# Refining a minibinder against a Kyrpidia single-strand binding protein

The surface this binder covers is built mostly from beta strands, where aromatic and aliphatic side chains lie beside positively charged arginines. It belongs to a Kyrpidia protein annotated as single-strand binding protein/primosomal replication protein n. The binder, 75 residues long, meets it mainly with four strands of its own.

Target sequence: MEVTIQGTVVRSRVFLDSDDFVERGLVFVQTDRPVNIEGQSYVMIPVILADAAALDSLGDHISVTGELVLRQVPTPSGKLTSHAVPVVWIEARVQEKARPAN

Starting binder: MIRLLAKEAFIGVEPGEILYVLLLEVEDPETGEKRPAFALVEARREGDVTRYRAEVFSPVDPELTDETVEEFLRQ

Predicted complex (target, then binder):
């Protein structure tokens, strides 16, 4: 599912993709308005940028479009049902600069 | 009260560095309202010791102790 969020960048980091070791960006965006995902309301959403170089051109306030990813991560023990709430993040597919508000 | 809902690990760019993104359930102590919140935990192995730095992105701003962080990372 494709989503667009708009908000303020509060933290960014570079990480290595475990499959191919490409440097990607991890960006935490405090959204301008709460975002409802699967019945839960979020005011902060992690965003993964396919290329860490995009971090150099990020502004403080951005608009990001990408694929919403919901992943359920099983516990390492495999014991007991956890409330397996999916980890929510956005994988940005398009390298767009944050567009200024109109 | 803080409960771990999910976690994801990312390989950091520095040697021995792991970045964890935690999805937490945080209870507002005044209203009892429970909300999801993300945390970033930076773990870095330095010799025989692993050091952690945690930041919770929540208006309630619950403090994560080193012991709580270690417990969450083991789950």
């Amino acid at each position: 599912m494709e989503v667009t969020i708009q908000g303020t960048v509060v933290r960014s980091r570079v990480f290595l993709d475990s499959d191919d070791f490409v440097e990607r960006g991890l960006v935490f965006v405090q959204t301008d308005r709460p975002v409802n995902i699967e019945g839960q309301s979020y005011v902060m959403i992690p965003v993964i940028l396919a290329d860490a170089a995009a971090l150099d051109s990020l502004g403080d306030h951005i608009s990001v479009t990408g694929e919403l990813v919901l992943r359920q991560v099983p516990t390492p023990s495999g014991k007991l049902t956890s409330h397996a709430v999916p980890v929510v993040w956005i994988e940005a597919r398009v390298q767009e600069k944050a567009r200024p508000a109109n | 009260m803080i409960r771990l809902l999910a976690k994801e690990a990312f390989i950091g760019v520095e040697p021995g560095e792991i970045l964890y993104v935690l999805l937490l359930e945080v209870e507002d102590p005044e209203t009892g309202e429970k909300r999801p919140a993300f945390a970033l935990v930076e773990a870095r192995r330095e010799g025989d010791v692993t050091r952690y730095r945690a930041e919770v992105f929540s208006p309630v701003d619950p403090e994560l102790t080193d012991e709580t962080v270690e417990e969450f990372l083991r789950q």

All structures and binding effects described here are computed predictions, and none has been measured. Each round mutates the running best, initially the starting binder, and is judged against it. Mutated positions always belong to the binder.

## Round 1: Glu8 to Tyr, Lys34 to Arg, Pro36 to Lys

The predicted interaction between the target and this variant suffers badly. Glu8, on the first strand, originally forms a salt bridge with target Arg71 and rests against Trp89. On the third strand, Pro36 lies against target Tyr42, while Lys34 has no lasting partner. The variant cannot be placed reliably on the target, so the loss cannot be traced to any one mutation.

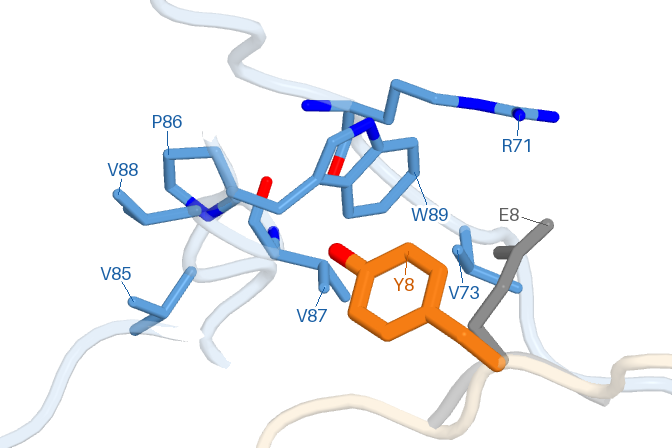
Glu8 to Tyr, overlaid on the earlier pose, with the old side chain in gray, the new in orange, and target residues including Arg71 and Trp89 in blue. Dashes in these pictures mark polar contacts in a single prediction; the text counts only contacts that most of the models share.

## Round 2: Pro62 to Ala

Pro62 to Ala seems to enhance predicted affinity. Neither residue makes steady contact with the target from this loop position. Elsewhere, binder Phe10 gains target Trp89, binder Phe38 gains target Met44, and binder Arg53 is no longer close to the like-charged target Arg13. A more flexible loop may let the strands settle better, though the contacts do not establish a cause. This variant becomes the running best.

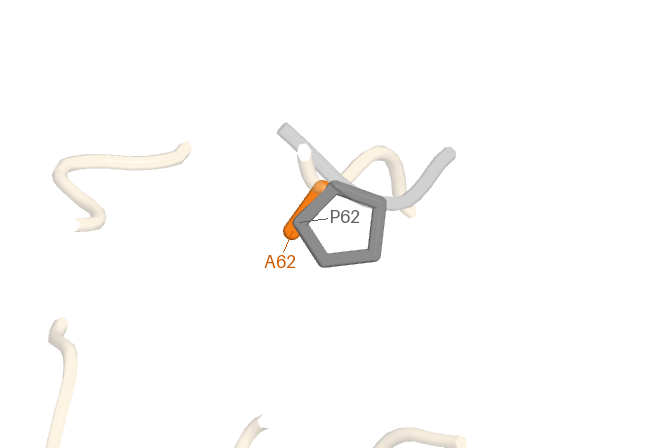
Pro62 to Ala, with no target residue near enough to show.

## Round 3: Ala6 to Ile, Phe38 to Tyr, Phe57 to Leu

With these mutations in place, predicted binding falls sharply. Ala6, on the first strand, touches target Val87. Phe38, on the third, sits against target Tyr42, Met44 and Pro46, and Phe57, on the fourth, covers target Val10, Arg11, Phe28 and Met44. Added bulk, a hydroxyl in a greasy site or a lost ring could each do harm, but no dependable complex emerges to distinguish them.

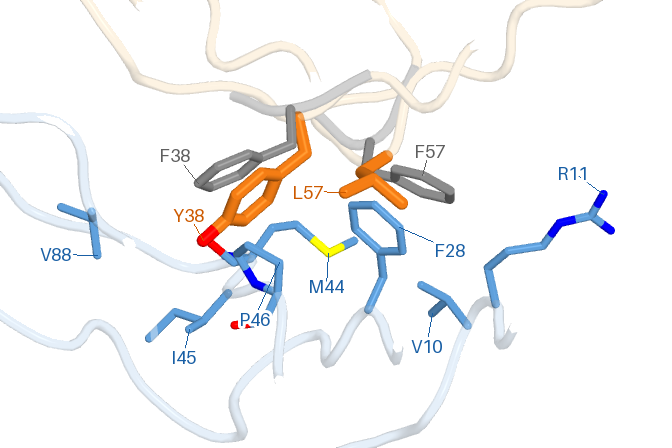
Phe38 to Tyr and Phe57 to Leu, overlaid on the earlier pose, near target Val10, Arg11, Phe28, Met44 and Pro46.

## Round 4: Glu14 to Gln

The expected effect of Glu14 to Gln on binding is roughly neutral. This loop position has no stable target partner either way, so its charge appears to matter little. Some contacts shift elsewhere, including the loss of target Trp89 by binder Glu8 and Phe10, which cautions against reading much into any single one. The running best keeps Glu14.

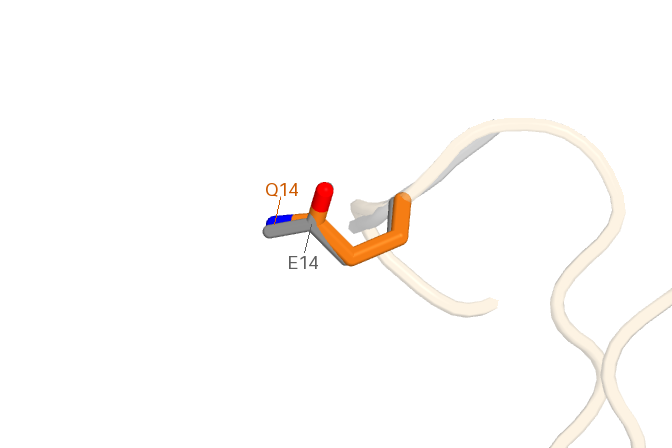
Glu14 to Gln, with the old binder overlaid on the new pose and no target residue in range.

## Round 5: Leu19 to Phe, Glu42 to Ile, Phe57 to Trp

For this variant, the predicted result is a loss of binding relative to the running best. On the second strand, Phe19 keeps the leucine's contact with target Arg13 and adds Phe15. Trp57 covers the same residues as the phenylalanine did. On the third strand, however, Ile42 only grazes target Arg13, where glutamate formed a salt bridge, and binder Arg53 again approaches that arginine. Poorer charge pairing is a plausible cause, though it is not tested alone.

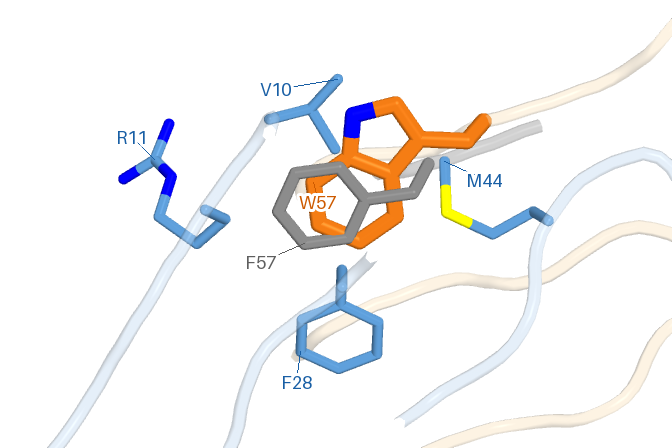
Phe57 to Trp beside target Val10, Arg11, Phe28 and Met44.

## Round 6: Leu19 to Ile

The modelled interaction between the target and the Leu19 to Ile variant is essentially unaffected. Leucine leans on target Arg13, whereas isoleucine brushes lightly past Arg13, Val14, Phe15 and Leu26. The side chains match in size and greasiness, and the position appears to accept either branching pattern. Leu19 stays in the running best.

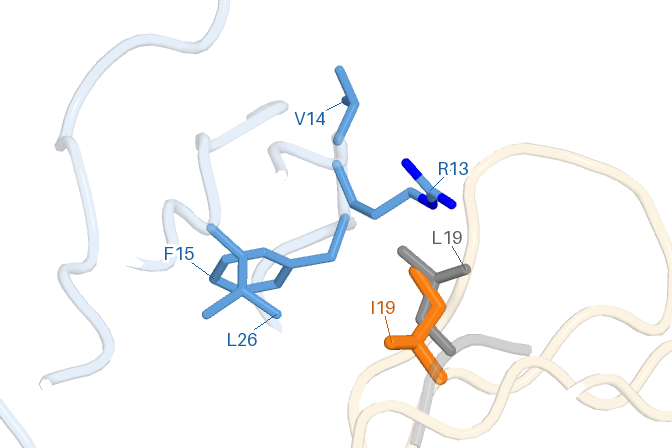
Leu19 to Ile among target Arg13, Val14, Phe15 and Leu26.

## Round 7: Leu5 to Val, Glu17 to Arg, Glu55 to Trp

Together, these mutations seem to diminish predicted affinity greatly. Leu5, on the first strand, touches target Val85, and Glu55, on the fourth, forms a salt bridge with target Arg11. Glu17, on the second, has no steady partner. The variant's placement is too uncertain to interpret. Removing acids and adding an arginine may suit this arginine-bearing surface poorly, but the shorter side chain at position 5 could also contribute.

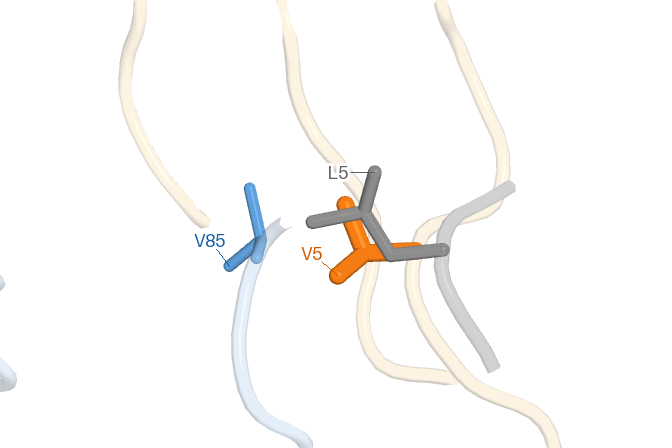
Leu5 to Val, overlaid on the earlier pose, beside target Val85.

## Round 8: Phe38 to Arg

With Phe38 to Arg in place, computed binding drops steeply, and the model finds no convincing arrangement of the complex. This mutation stands alone, so the loss belongs to position 38. The phenyl ring fits against target Tyr42, Met44 and Pro46, a largely nonpolar patch. Arginine probably fails to reproduce that fit, and it brings a charge that is costly to bury.

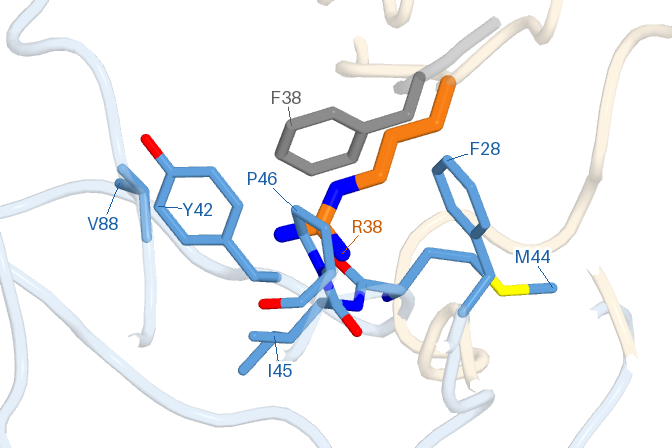
Phe38 to Arg, overlaid on the earlier pose, near target Phe28, Tyr42, Met44 and Pro46.

## Round 9: Phe10 to Tyr, Val21 to Trp, Leu40 to Tyr

The predicted effect on binding, judged against the running best, is a large reduction. On the first strand, Tyr10 keeps target Phe15 and Ile48 but trades Trp89 for Leu26. On the second, Trp21 keeps target Phe28 but exchanges Leu26 and Trp89 for Pro46 and Val87. On the third, Tyr40 keeps target Phe28, reaches Arg11 and hydrogen bonds to Arg13.

Meanwhile, binder Glu8, Pro36 and Phe57 lose target Trp89, Tyr42 and Arg11, respectively. The larger side chains may collectively crowd the interface, so that their new contacts come at the expense of the overall fit.

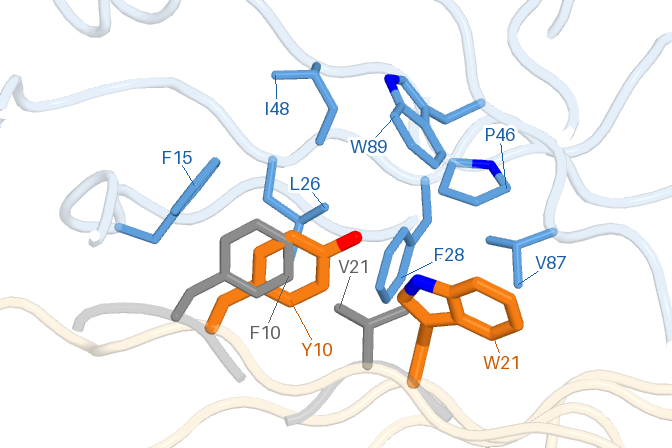
Phe10 to Tyr and Val21 to Trp near target Phe15, Leu26, Phe28, Ile48 and Trp89.

## Round 10: Glu55 to His

Glu55 to His yields predicted binding on a par with the running best. The salt bridge to target Arg11 gives way to a hydrogen bond and close contact with the same residue, and binder Leu40 now reaches it too. These interactions may compensate for the lost charge. The mutation is not carried forward.

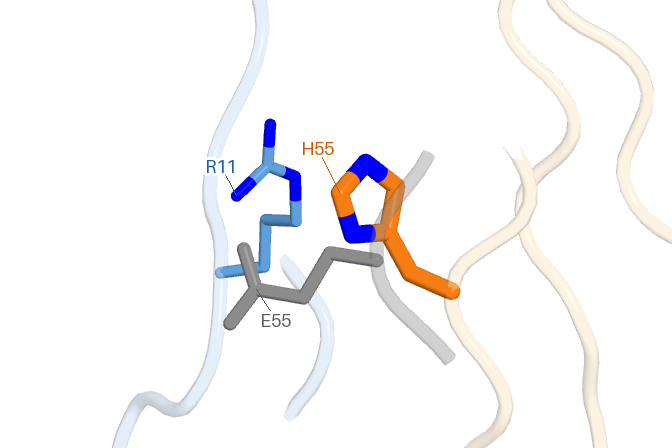
Glu55 to His beside target Arg11.

## Round 11: Glu8 to Pro, Glu27 to Thr, Asp61 to His

The computed interaction between the target and this variant suffers. Pro8 loses the glutamate's contacts with target Arg71 and Trp89. Position 27, on the second strand, and position 61, in a loop, have no steady partner before or after.

The binder shifts, and its Phe10 leaves target Phe15, Ile48 and Trp89 for Ser18, although binder Val13 gains a backbone hydrogen bond with target Leu16. Proline lacks a backbone NH and may distort the first strand, but the other mutations cannot be excluded.

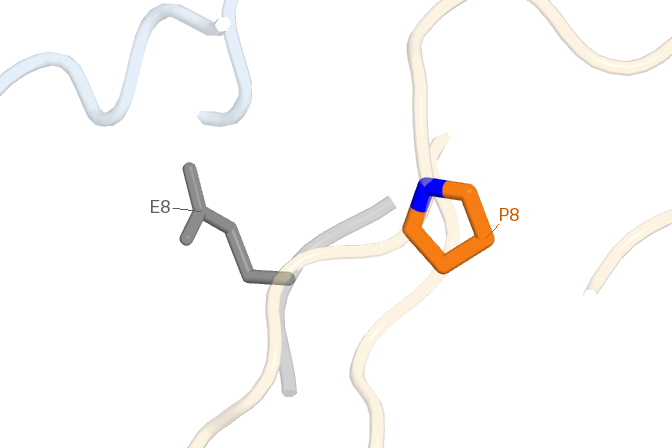
Glu8 to Pro, with the old binder overlaid on the new pose and no target residue close enough to draw.

## Round 12: Glu8 to Tyr, Ile11 to Asp, Leu40 to Met

These mutations seem to cut predicted affinity severely, and the binder adopts a different pose. Ile11, on the first strand, originally pairs backbone to backbone with target Leu16 and touches Leu16 and Ser18. Asp11 instead makes a backbone hydrogen bond to target Arg11.

Tyr8 leaves target Arg71 and Trp89 for Leu26, Phe28 and the stretch from Pro74 to Pro76, while Met40 moves from target Phe28 to Val10 and Met44. Aspartate favors strands much less than isoleucine does, which may help undo the original pairing.

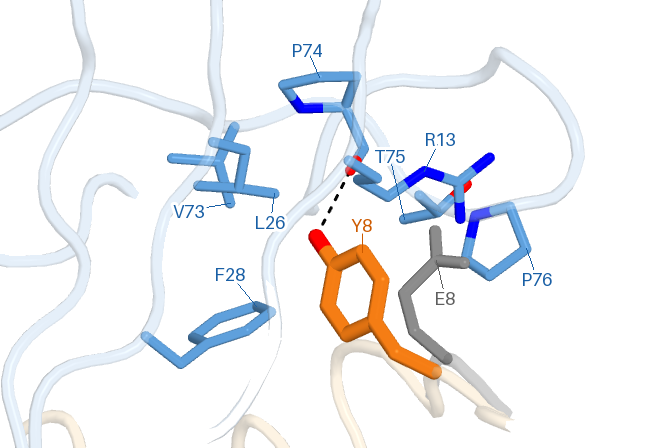
Glu8 to Tyr, with the old binder overlaid on the new pose, near target Leu26, Phe28, Pro74, Thr75 and Pro76.

## Round 13: Leu23 to Lys

With Leu23 to Lys in place, expected binding falls a long way, and no reliable pose remains. Leu23, on the second strand, makes only glancing contact with target Tyr42, Pro86 and Val87. Those surroundings are mostly nonpolar and probably offer little to a lysine's charge. Even a lightly engaged position can be demanding about chemistry.

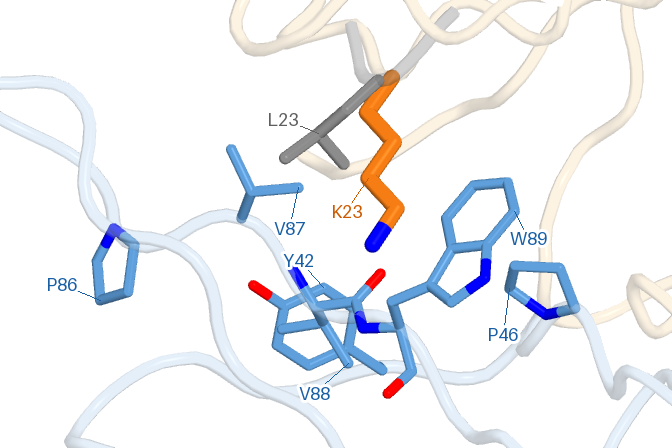
Leu23 to Lys, overlaid on the earlier pose, near target Tyr42, Pro86, Val87, Val88 and Trp89.

## Round 14: Phe10 to Tyr, Pro36 to Asn, Phe57 to Lys

The modelled effect on binding is a steep reduction. Each mutation makes a nonpolar contact residue more polar: Phe10 against target Phe15, Ile48 and Trp89, Pro36 against target Tyr42, and Phe57 against the patch around target Phe28. Lys57 would also bring positive charge toward target Arg11. With no trustworthy structure for the variant, these remain possible explanations only.

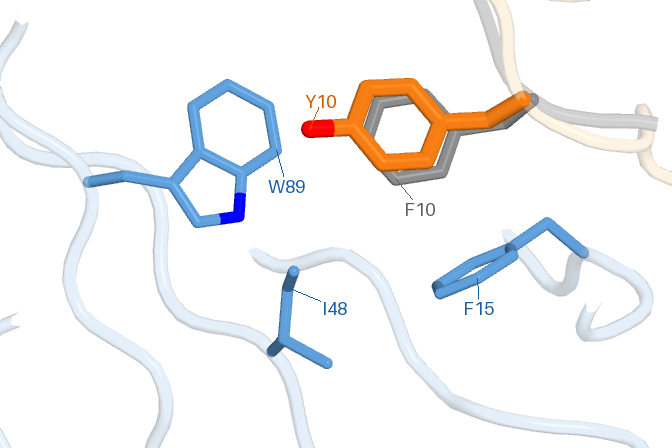
Phe10 to Tyr, overlaid on the earlier pose, beside target Phe15, Ile48 and Trp89.

## Round 15: Phe38 to Ile

For Phe38 to Ile, the predicted result is a large loss of binding, with no well-defined complex. Isoleucine is hydrophobic and suits strands, yet it does not substitute for the ring against target Tyr42, Met44 and Pro46. Taken with the arginine result, this suggests that the site needs phenylalanine's size and flat shape as well as its greasiness.

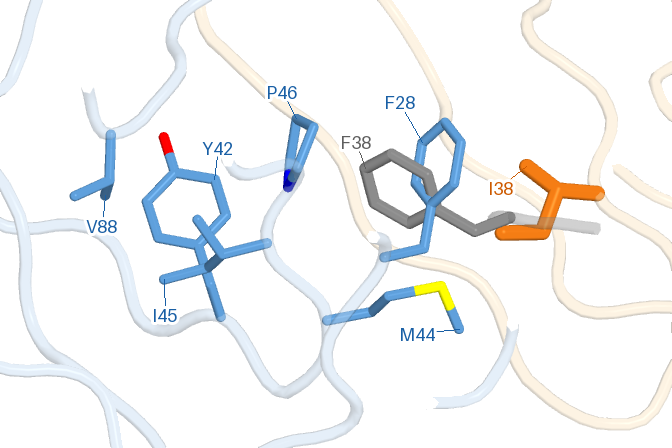
Phe38 to Ile near target Phe28, Tyr42, Met44 and Pro46.

## Round 16: Glu8 to His

The predicted interaction between the target and the Glu8 to His variant is about unchanged. Histidine gives up the salt bridge with target Arg71, keeps Trp89 and adds Val87. Binder Phe10 and Phe38 gain target Leu26 and Val88, respectively, while binder Arg53 nears target Arg13 again. The salt bridge therefore looks replaceable. The running best retains Glu8.

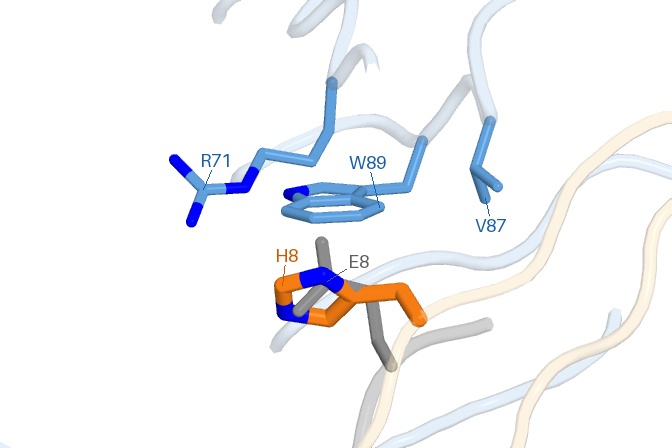
Glu8 to His beside target Arg71, Val87 and Trp89.

## Round 17: Ile11 to Phe, Glu42 to Trp, Phe57 to Asn

This combination seems to weaken predicted affinity drastically, leaving the binder's position unresolved. It alters the residue paired with target Leu16, removes the acid facing target Arg13, and puts a small polar side chain where a ring covered target Val10, Arg11, Phe28 and Met44. Any of these could be responsible.

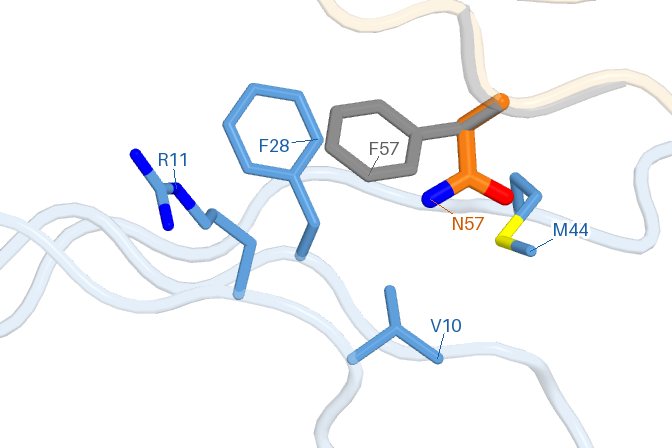
Phe57 to Asn, overlaid on the earlier pose, near target Val10, Arg11, Phe28 and Met44.

## Round 18: Phe10 to Met, Leu19 to Ile, Leu23 to Phe

With these mutations in place, predicted binding rises. Phe23 lies against target Pro86, Val87, Val88 and Trp89, where leucine only skimmed the surface. Met10 keeps target Phe15 and exchanges Ile48 and Trp89 for Leu26. Ile19 stays on target Arg13, and binder Leu40 gains target Arg11.

Leu19 to Ile was neutral alone, which points toward the other two mutations. The ring may fill spare nonpolar space while the flexible methionine adjusts nearby, but their contributions cannot be separated. This variant becomes the running best.

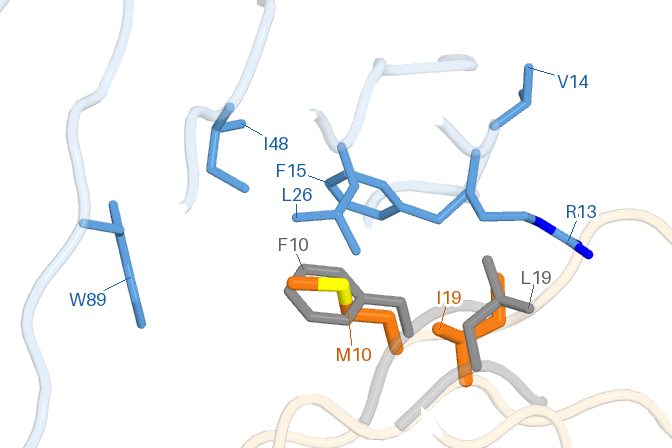
Phe10 to Met and Leu19 to Ile near target Arg13, Phe15, Leu26, Ile48 and Trp89.

## The final design

The best design overall comes from round 18 and carries Phe10 to Met, Leu19 to Ile, Leu23 to Phe and Pro62 to Ala. Its interface is modelled with confidence, and it is predicted to bind better than the starting binder.

Final binder: MIRLLAKEAMIGVEPGEIIYVLFLEVEDPETGEKRPAFALVEARREGDVTRYRAEVFSPVDAELTDETVEEFLRQ

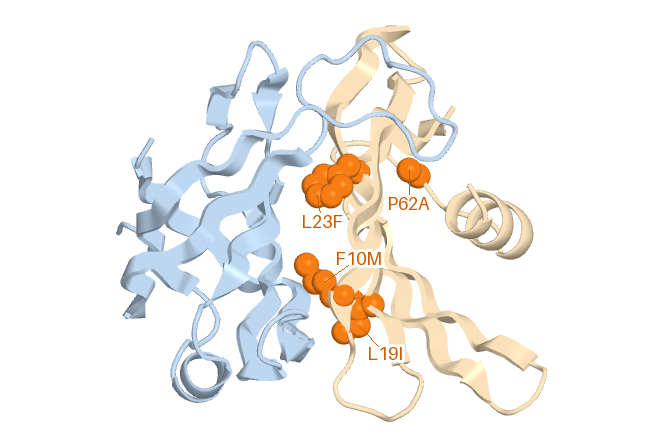
The final complex, with the target in pale blue, the binder in pale orange and the mutated side chains as orange spheres.

## What this target wants from a binder

The predictions favor a well-fitted hydrophobic face. The clearest preference is for binder Phe38, against target Phe28, Tyr42, Met44 and Pro46, where both arginine and isoleucine fare badly. Position 23 favors a nonpolar side chain, with phenylalanine covering target Pro86 to Trp89 in the best design. Binder Met10, Val21, Leu40 and Phe57 extend this face across target Phe15, Leu26, Phe28 and Val10, and Ile11 pairs its backbone with target Leu16. The evidence for these latter residues comes only from combined mutations and modelled contacts.

Around target Arg11 and Arg13, the predictions favor acidic or hydrogen-bonding partners. Binder Glu17, Glu42 and Glu55 form salt bridges there in the final model, and histidine does about as well at position 55. Position 8 also accepts histidine, and position 19 takes leucine or isoleucine. Away from the interface, alanine is favored over proline at position 62.

The changes to avoid are positive charge at positions 23 and 38 and loss of the ring at 38. More tentatively, the predictions disfavor proline or aspartate in the contacting part of the first strand, removal of the acid at 42, and enlarging several central side chains at once.